# Shaping an antibody against a SiaC family protein

The surface this antibody Fv covers is mostly helical, with methionine, leucine and aromatic side chains lying among charged ones. It belongs to a SiaC family regulatory phosphoprotein domain-containing protein from a Flavobacteriales bacterium.

Target sequence: MEPLFIQGTQNTPEFNFDVENLFIVLTGHSKISKTNDFYQKITKYITEIEKIRPIRLEIEFNLNTICRNSKRGILFLLMRIKEIQMNINTEVKINWLYKPNNELVKAIGEDLEYMVMIPIHLKPIKKNSSPALELEESF

Starting Fv: VH: EVQLVESGGGLVQPGGSLRLSCAASGYTKTPYRINWVRQAPGKGLEWVGWIITDNGAATYAADFKRRFTFSLDTSKSTAYLQMNSLRAEDTAVYYCAKSPAFDDDDVLWLDVWGQGTLVTVSS VL: DIQLTQSPSSLSASVGDRVTITCSASQDIGFGFNWYQQKPGKAPKVLIYFARFLASGVPSRFSGSGSGTDFTLTISSLQPEDFATYYCQQSDESPTTFGQGTKVEIK

The predicted pose of the binder on its target:
């Protein structure tokens, strides 16, 4: 099976599949149009992973922004992963990274878990932000 | 898990007004939309509009925008549909139904429905 | 607005039959498409969302397929409790719209 890497842009995530560890990472911004095929491409590629019948598959979402078309693309992708889990009994782990101040991304992860009915592990990430001065300033 | 119950239906004369209630119970961490969908006797389903539970933003189907108004009472977990200038063609069962709120303007699927309340507009 | 046309408008079938209902959209809606079941005197209930995914608690004899403009609901082995009207809905574009319904009668 060939590895797949898709370079990220301002509007589309980086996609990386580590074939040896069966580990998928999506990173960056997801602001796609309805006709953009990013999620269709990776869903098709995930279908090829089913052919190698993996014992486990881990997917990590590290997205800063998620537009409407991306929410739907991710939902469809997760539904396909659920089908794979059921068809070939693959152990699936889904990690959903979010910045603590990004409640919208956190909420999307919670909604997706409800809709897909597969555990989604919500993981807050911490970046060193500007000094505490920004947190104290009144505006 | 959210549950929805409509009330306030009844008989009203043409030109009259009526307020429907959609009482929500149960819990969810995320905002959602309360949609109103109506069904005339023996007819199909017609979407009226929605109101979002976090900020009260609302969208109406074009045919209803002038006569129908949504509102919320968050202290009672209740959404309201105020119907004015009622006509015979407004006779229907009115349902409230939940959809996810993280999409922009579009209604996704309606995953939780109330039992409906009958509105009859007749002389 | 996007028009949805269901076919047939009604059908009669025997218990155990395979039943197929179609819905056509007036434009490409991708997978923004759902199926509902409504039994007499009851509220509608979502059966299938995103054209193909079973809602919680829906029996596996129900399945959905299609994308773009043409969608199909299949009941693989009709049961007496499947007597109902079935509605399609497009959820790709506001305002959301419904098909006219397909009434399934069991002989």
């Amino acid at each position: 099976m060939e590895p797949l890497f898709i370079q990220g842009t301002q509007n589309t995530p980086e996609f990386n599949f580590d074939v040896e560890n069966l580990f998928i990472v999506l990173t960056g911004h997801s602001k796609i149009s309805k006709t953009n095929d990013f999620y269709q491409k990776i869903t098709k590629y995930i279908t090829e992973i089913e052919k190698i019948r993996p014992i486990r598959l881990e997917i990590e979402f590290n997205l800063n922004t998620i537009c409407r078309n991306s929410k739907r693309g991710i939902l469809f992708l997760l539904m396909r992963i659920k089908e794979i889990q059921m068809n070939i009994n693959t152990e699936v782990k889904i990690n959903w990274l979010y910045k603590p101040n990004n409640e919208l991304v956190k909420a999307i992860g919670e909604d997706l878990e409800y809709m897909v009915m597969i555990p989604i592990h919500l993981k807050p990430i911490k970046k060193n932000s500007s000094p505490a001065l920004e947190l104290e300033e009144s505006f | 898990e959210v549950q929805l119950v409509e009330s306030g239906g009844g008989l009203v004369q043409p030109g009259g007004s009526l307020r429907l209630s959609c009482a929500a119970s149960g819990y969810t961490k995320t905002p959602y939309r309360i949609n109103w969908v109506r069904q005339a006797p023996g007819k199909g389903l017609e979407w009226v509009g929605w109101i979002i539970t976090d900020n009260g933003a609302a969208t109406y189907a074009a045919d209803f925008k002038r006569r129908f108004t949504f509102s919320l009472d968050t202290s009672k977990s209740t959404a309201y549909l105020q119907m004015n200038s009622l006509r015979a063609e407004d006779t229907a069962v009115y349902y409230c139904a939940k959809s996810p709120a993280f999409d922009d303007d579009d209604v996704l699927w309606l995953d939780v429905w109330g039992q409906g309340t009958l509105v009859t507009v007749s002389s | 607005d996007i028009q949805l046309t269901q076919s047939p408008s009604s059908l009669s079938a025997s218990v155990g039959d395979r039943v197929t209902i179609t819905c056509s959209a007036s434009q490409d809606i991708g997978f923004g498409f759902n199926w509902y079941q409504q039994k007499p005197g009851k509220a509608p209930k979502v059966l299938i969302y995103f054209a193909r995914f079973l809602a919680s608690g829906v029996p596996s004899r129900f399945s959905g397929s299609g994308s773009g403009t043409d969608f199909t609901l299949t009941i693989s082995s009709l049961q007496p409790e499947d007597f109902a009207t079935y509605y399609c809905q497009q959820s790709d574009e506001s305002p959301t719209t419904f098909g006219q319904g397909t009434k399934v009668e069991i002989k």

All structures and changes in binding described here are predictions, not measurements. Residues are numbered sequentially along each chain, not by an antibody scheme, and antibody residues are marked VH or VL. Each candidate is built from and compared with the reference, the best design so far.

## 1. VH F102Y and VL D92E

VH Phe102, in CDR-H3, lies against target Lys71, Asp111 and Met115, and its backbone hydrogen-bonds to that lysine. VL Asp92, in CDR-L3, forms salt bridges with target Lys34 and Arg72.

The candidate ranks lower and yields no trustworthy docked structure. An added hydroxyl or a longer acid may disturb the fit, but there are no contacts to tell which.

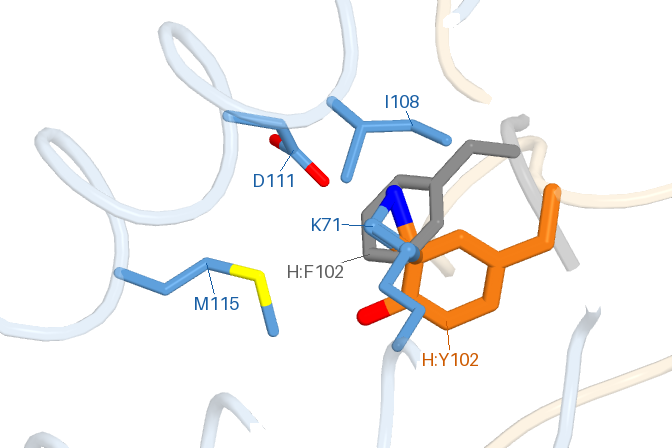
VH F102Y near target Lys71, Asp111 and Met115, with the old side chain gray, the new one orange and target residues blue. These views use one predicted model apiece and draw its polar contacts as dashes; the description keeps to bonds found in a majority of the models.

## 2. VL F31Y/F53Y

VL Phe31 in CDR-L1 and VL Phe53 in CDR-L2 both touch target Phe76, and the second also reaches target Met79.

The pair is computed to be unfavorable, and the antibody cannot be placed reliably. Burying a hydroxyl without a partner is costly, which could apply to either ring on this nonpolar patch.

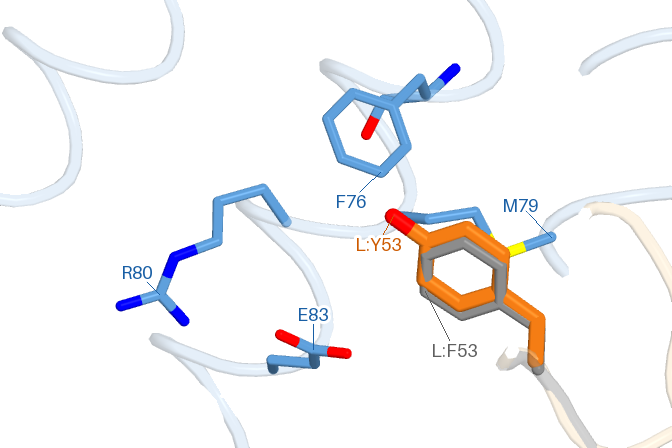
VL F53Y, superimposed on the earlier pose, near target Phe76, Met79 and Glu83.

## 3. VH T30R and VL G30N/F31I/D92N

VH Thr30 in CDR-H1 and VL Gly30 in CDR-L1 make no lasting contact. VL Phe31 meets target Phe76, and VL Asp92 pairs with target Lys34 and Arg72.

Predicted affinity rises, and this candidate becomes the reference. VH Arg30 forms a salt bridge with target Asp111. VL Ile31 keeps the contact with target Phe76, which VL Asn30 grazes, while VL Asn92 gives up both salt bridges.

The pose also shifts: VL Phe50 reaches target Met79, VL Arg52 pairs with target Glu83, and VH Asp106 loses target Arg68. The benefit may come from this reseating, and no single substitution can be credited.

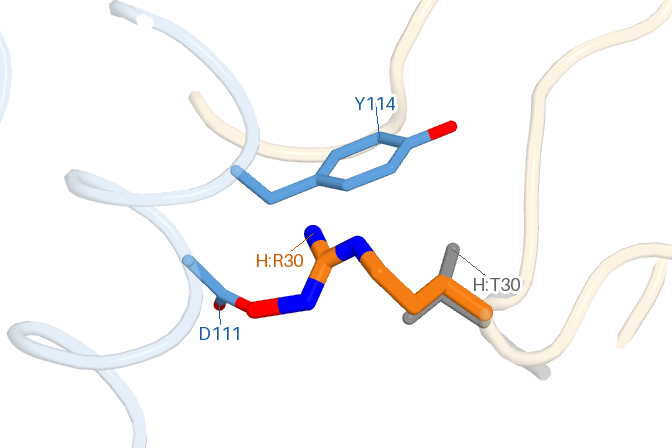
VH T30R near target Asp111 and Tyr114, with the two models superimposed.

## 4. VH R30G

This substitution removes the VH side chain that lies against target Asp111 and balances its charge.

The ranking is essentially unchanged, so the reference keeps arginine. VH Gly30 makes no stable contact. Elsewhere, VH Asp106 settles against target Arg72 and VH Asp105 loses a salt bridge to target Arg68. The bridge from VH Arg30 seems dispensable, perhaps because pairing charges barely repays the cost of stripping away their water.

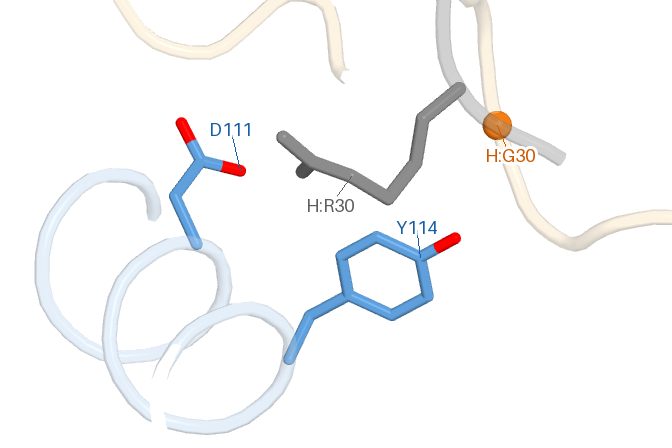
VH R30G beside target Asp111 and Tyr114.

## 5. VH R30I/D103G

VH Arg30 is again the partner of target Asp111, while VH Asp103 only brushes target Arg68 and Arg72.

The candidate is inferior by the score. VH Ile30 finds no partner, and VH Gly103 just reaches target Lys71. Since losing the arginine was tolerated before, suspicion falls on the isoleucine itself or on removing an acid near basic target residues.

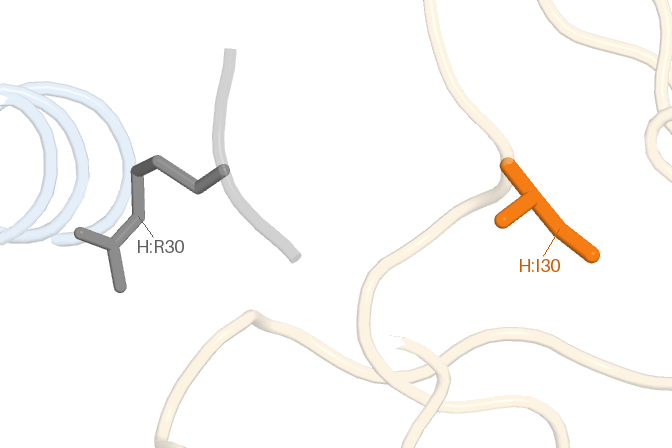
VH R30I in superimposed models, with no target residue near enough to be drawn.

## 6. VH D106G/V107I

Within CDR-H3, VH Asp106 forms a salt bridge with target Arg72, and VH Val107 has no consistent contact.

The change is predicted to improve binding, and both substitutions enter the reference. VH Gly106 loses the bridge, but VH Ile107 now rests against target Arg72 and Phe76, and VL Glu93 pairs with target Lys34. Isoleucine's extra carbon may supply reach while glycine lets the loop adjust, though their shares cannot be separated.

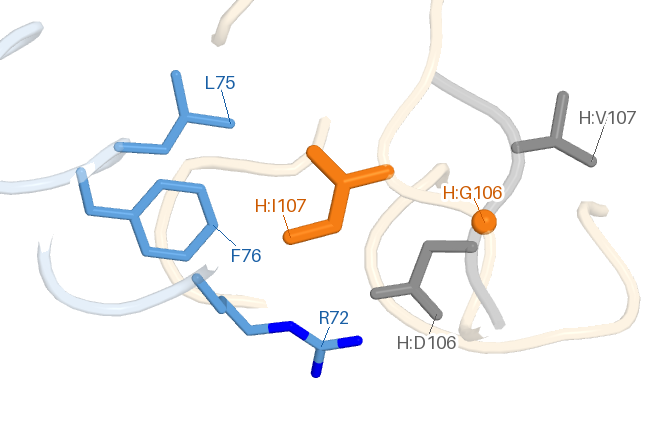
VH D106G/V107I near target Arg72, Leu75 and Phe76, with the models superimposed.

## 7. VH F102Q/D103E/D104Y/D111I

VH Phe102 now nestles among target Lys71, Leu75, Asp111, Leu112 and Met115. VH Asp103 and Asp104 pair with target Arg72 and Arg68, respectively, and VH Asp111 hydrogen-bonds to target Tyr114.

Predicted affinity falls. VH Gln102 retains only a hydrogen bond to target Lys71, and both salt bridges disappear. VH Tyr104 takes over some of the old ring's contacts and hydrogen-bonds to target Asp111. VH Ile111 touches target Tyr114 and Met117, but neither it nor VH Lys98 now hydrogen-bonds to that tyrosine. The new packing apparently cannot replace what is lost.

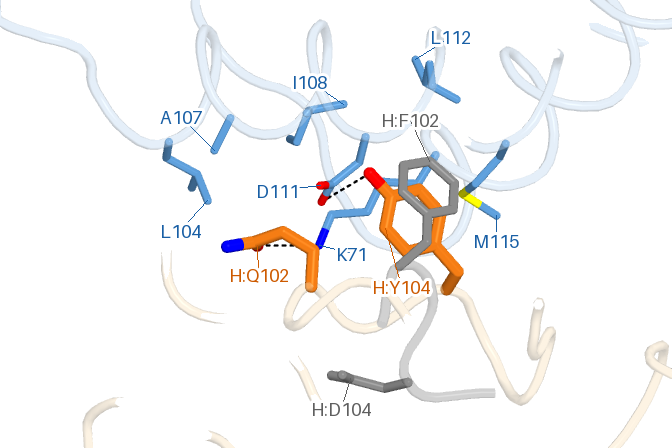
VH F102Q/D104Y near target Lys71, Asp111, Leu112 and Met115.

## 8. VH W109F

VH Trp109, in CDR-H3, leans on target Met115.

Phenylalanine is superior by the score and is carried forward. The smaller ring touches target Tyr114 and Met117 as well as Met115. It probably fits among these side chains where the broad indole cannot, so less bulk gives wider contact.

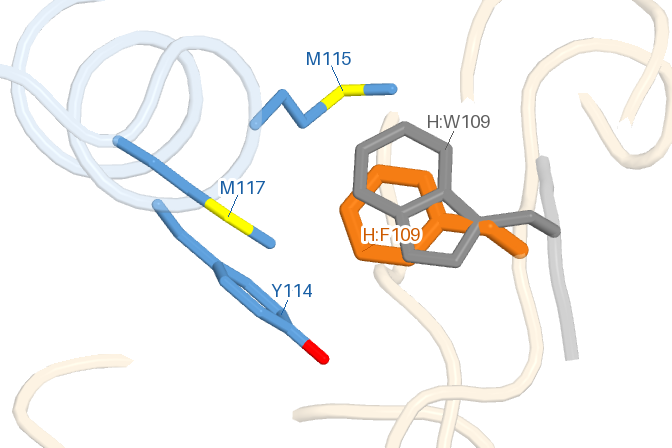
VH W109F beside target Tyr114, Met115 and Met117.

## 9. VH P100F/D104A and VL F50H/R52H

VH Pro100 sits against target Tyr114 and Met115, and VH Asp104 now pairs with target Arg72. VL Phe50 covers target Leu75 and Met79. VL Arg52 forms a salt bridge with target Glu83, touches Met86 and hydrogen-bonds to Asn87.

This set is predicted to impair binding. VH Phe100 keeps proline's partners, but VH Phe109 loses target Met115. VH Ala104 touches target Lys71 and Arg72 without a charge to offer, and both histidines make only faint contact. Histidine is more polar than phenylalanine and shorter than arginine, so it may suit neither site.

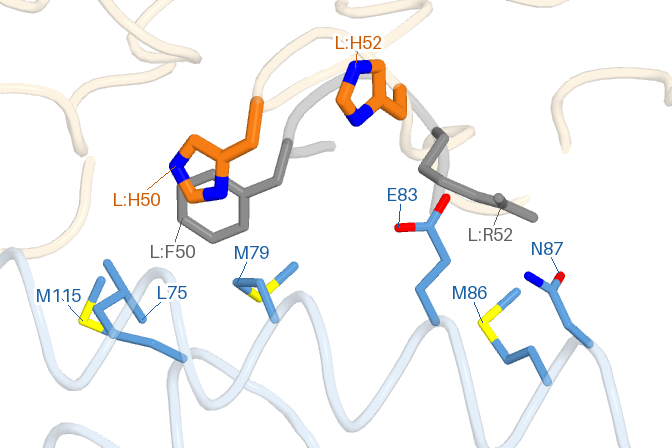
VL F50H/R52H facing target Leu75, Met79, Glu83 and Met86.

## 10. VH D111E and VL I31E

VH Asp111 touches and hydrogen-bonds to target Tyr114, while VL Ile31 lies over target Phe76 and Met79.

The candidate ranks lower. VH Glu111 preserves both interactions, but VL Glu31 scarcely reaches target Phe76. VL Asn30, Tyr49 and Asn92 also lose contacts with target Phe76, Lys82 and Arg72, respectively. A charge placed on a nonpolar patch is the likelier cause.

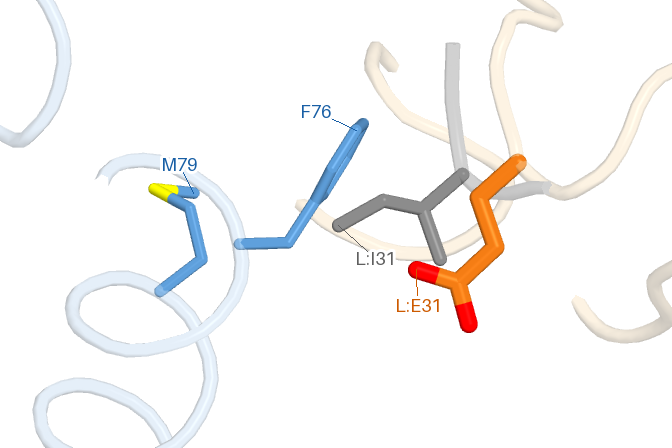
VL I31E next to target Phe76 and Met79.

## 11. VH P100V/A101V/D104E/F109W

VH Pro100 and Phe109 share target Tyr114 and Met115, with the ring also reaching Met117. VH Ala101 skims target Asp111, and VH Asp104 pairs with target Arg72.

The combination is computed to be unfavorable. VH Val100 keeps only target Tyr114, VH Val101 adds nothing, and VH Glu104 forms no salt bridge. VH Trp109 again touches only target Met115, so undoing the earlier gain plausibly explains part of the decline.

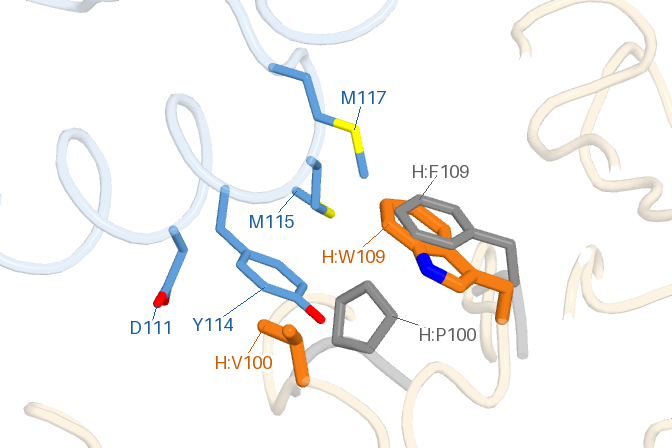
VH P100V/F109W near target Tyr114, Met115 and Met117.

## 12. VH P100F

Here VH Pro100, the neighbor of target Tyr114 and Met115, is replaced alone.

Predicted affinity drops. The new ring touches the same residues and VH Phe102 gains target Ile108, but VH Phe109 loses target Met115, as in candidate 9. Extra bulk may crowd that neighbor, or the loop may need proline's rigidity.

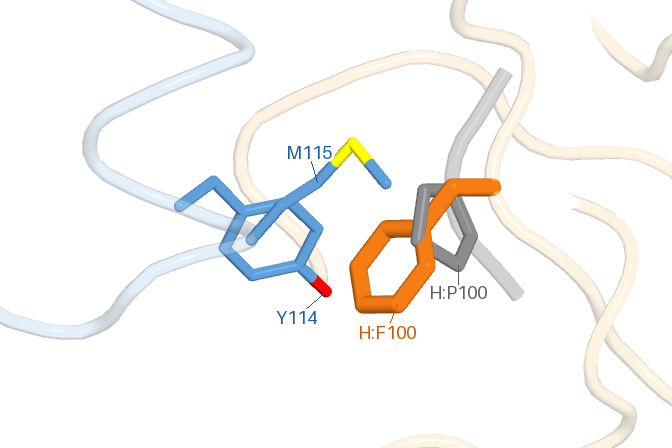
VH P100F against target Tyr114 and Met115.

## 13. VL R52S

VL Arg52 reaches from CDR-L2 to target Glu83, Met86 and Asn87.

Serine is inferior by the score. It retains only a glancing contact with target Glu83. Unlike VH Arg30, this arginine matters to the prediction, probably because it combines a salt bridge, a hydrogen bond and nonpolar contact.

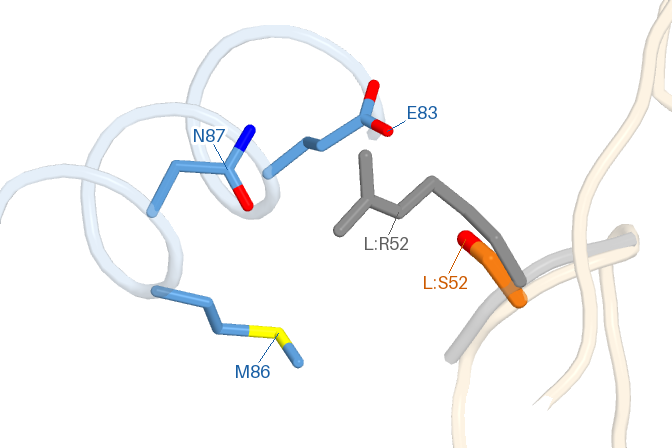
VL R52S opposite target Glu83, Met86 and Asn87.

## 14. VL N30E

In the reference, VL Asn30 rests against target Phe76.

Predicted binding holds about level, and asparagine stays. VL Glu30 trades that contact for a salt bridge with target Arg72. VL Ile31 gains target Leu75, while VL Asn92 loses its backbone hydrogen bond to target Arg72. The gains and losses appear to cancel.

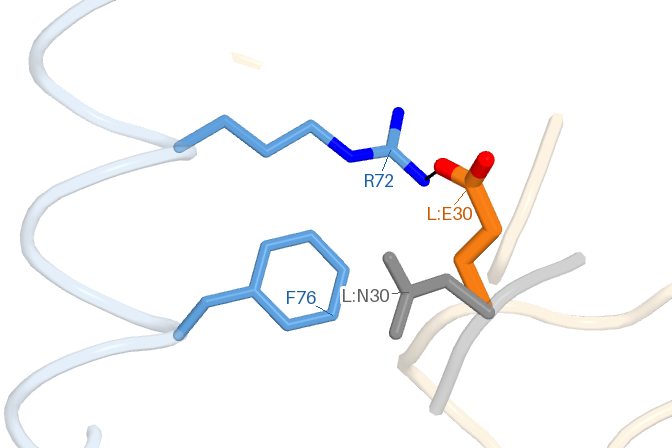
VL N30E near target Arg72 and Phe76.

## 15. VH F102L

The ring of VH Phe102 contacts target Lys71, Leu75, Asp111, Leu112 and Met115.

The two designs rank about equally, so phenylalanine remains. VH Leu102 loses the first two partners but keeps the other three. A sizable nonpolar side chain seems sufficient, even without a ring. Tyrosine and glutamine fared worse, although only alongside other substitutions.

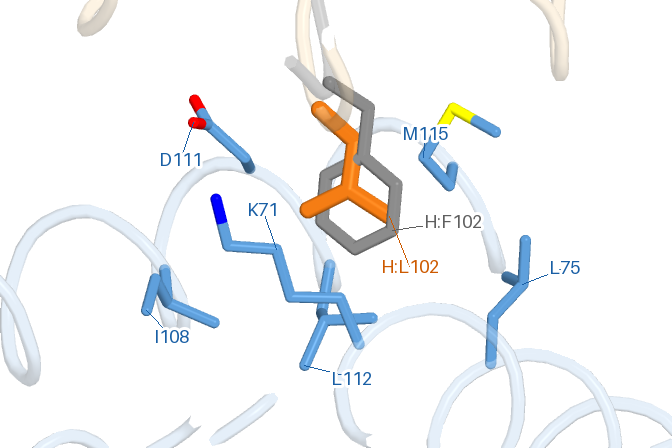
VH F102L among target Lys71, Leu75, Asp111, Leu112 and Met115.

## 16. VH R30K/S99D/I107L and VL I31L

VH Arg30 touches target Ala107 and Glu110 and pairs with target Asp111, while VH Ser99 grazes target Tyr114. VH Ile107 meets target Arg72, Leu75, Phe76 and Met115, and VL Ile31 meets target Phe76 and Met79.

These mostly conservative substitutions are predicted to impair binding. VH Lys30 keeps just the salt bridge, and VH Asp99 has no partner. VH Leu107 loses target Leu75 and Met115, VL Leu31 loses target Met79, and VL Tyr49 parts from target Lys82 and Met117. Leucine's different branching may fit less well, though the added acid could also contribute.

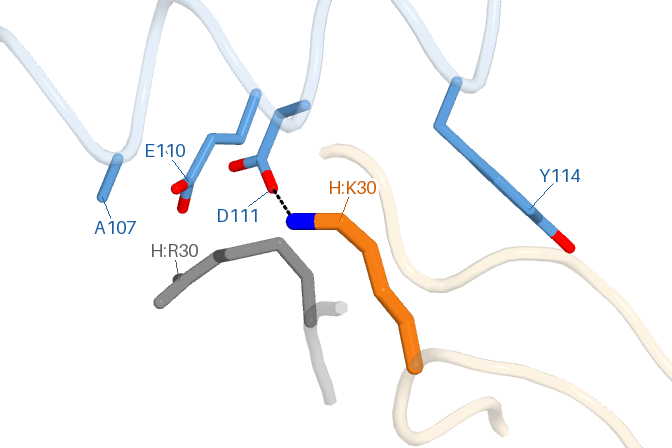
VH R30K near target Ala107, Glu110 and Asp111.

## 17. VH L108G

VH Leu108 lies between two contacting CDR-H3 residues but does not engage the target itself.

The candidate ranks higher and becomes the reference. VH Gly108 makes only slight contact with target Met115, too little to explain the gain. Glycine may relieve crowding or backbone strain in the loop.

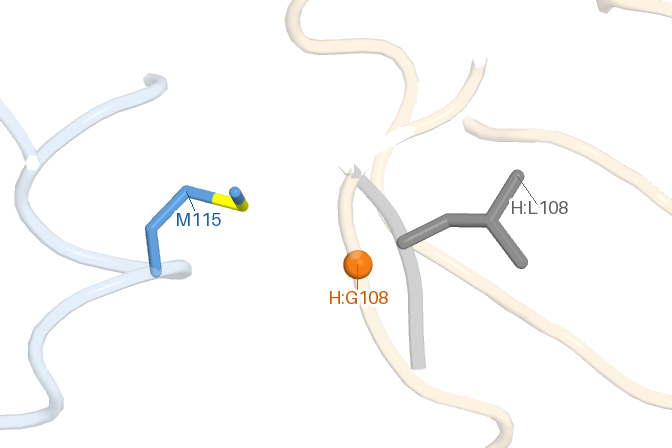
VH L108G near target Met115.

## The resulting design

Candidate 17 is the best overall, ranking far above the start with a confidently modelled interface. It carries VH T30R/D106G/V107I/L108G/W109F and VL G30N/F31I/D92N.

Final Fv: VH: EVQLVESGGGLVQPGGSLRLSCAASGYTKRPYRINWVRQAPGKGLEWVGWIITDNGAATYAADFKRRFTFSLDTSKSTAYLQMNSLRAEDTAVYYCAKSPAFDDDGIGFLDVWGQGTLVTVSS VL: DIQLTQSPSSLSASVGDRVTITCSASQDINIGFNWYQQKPGKAPKVLIYFARFLASGVPSRFSGSGSGTDFTLTISSLQPEDFATYYCQQSNESPTTFGQGTKVEIK

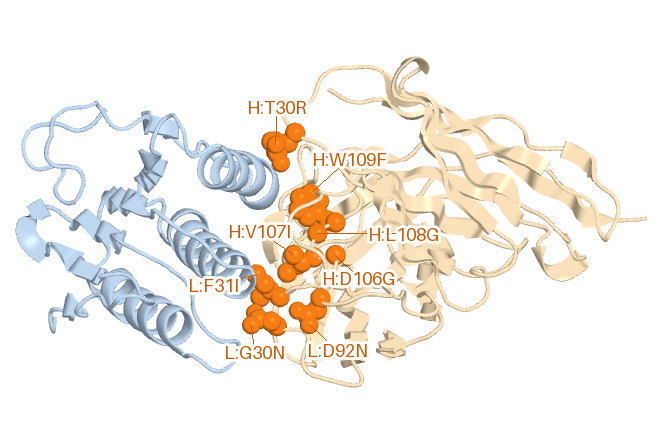
The final complex, with the target pale blue, the antibody pale orange and side chains that differ from the start shown as orange spheres.

## What this target wants

The predictions favor well-fitted nonpolar side chains on two neighboring patches. Target Leu75, Phe76 and Met79 are covered by VH Ile107 and VL Ile31, Phe50 and Phe53. Target Leu112, Tyr114, Met115 and Met117 take phenylalanine or leucine at VH 102, proline at VH 100 and phenylalanine at VH 109. Glycine is favored at VH 108 and accompanies a gain at VH 106.

Around these patches, the clearest polar preference is for VL Arg52 opposite target Glu83. The best model also places VH Asp103 and Asp104 by target Arg72 and Arg68, and has VH Lys98 and Asp111 hydrogen-bonding to target Tyr114, though none of these is tested alone. Salt bridges from VH 30 or VL 30 make little predicted difference.

The predictions argue against larger side chains at VH 100 and 109 and against trimming VL Arg52. Less certainly, since the evidence comes from combined substitutions, they disfavor hydroxyls or charges on the nonpolar patches and leucine in place of the contacting isoleucines.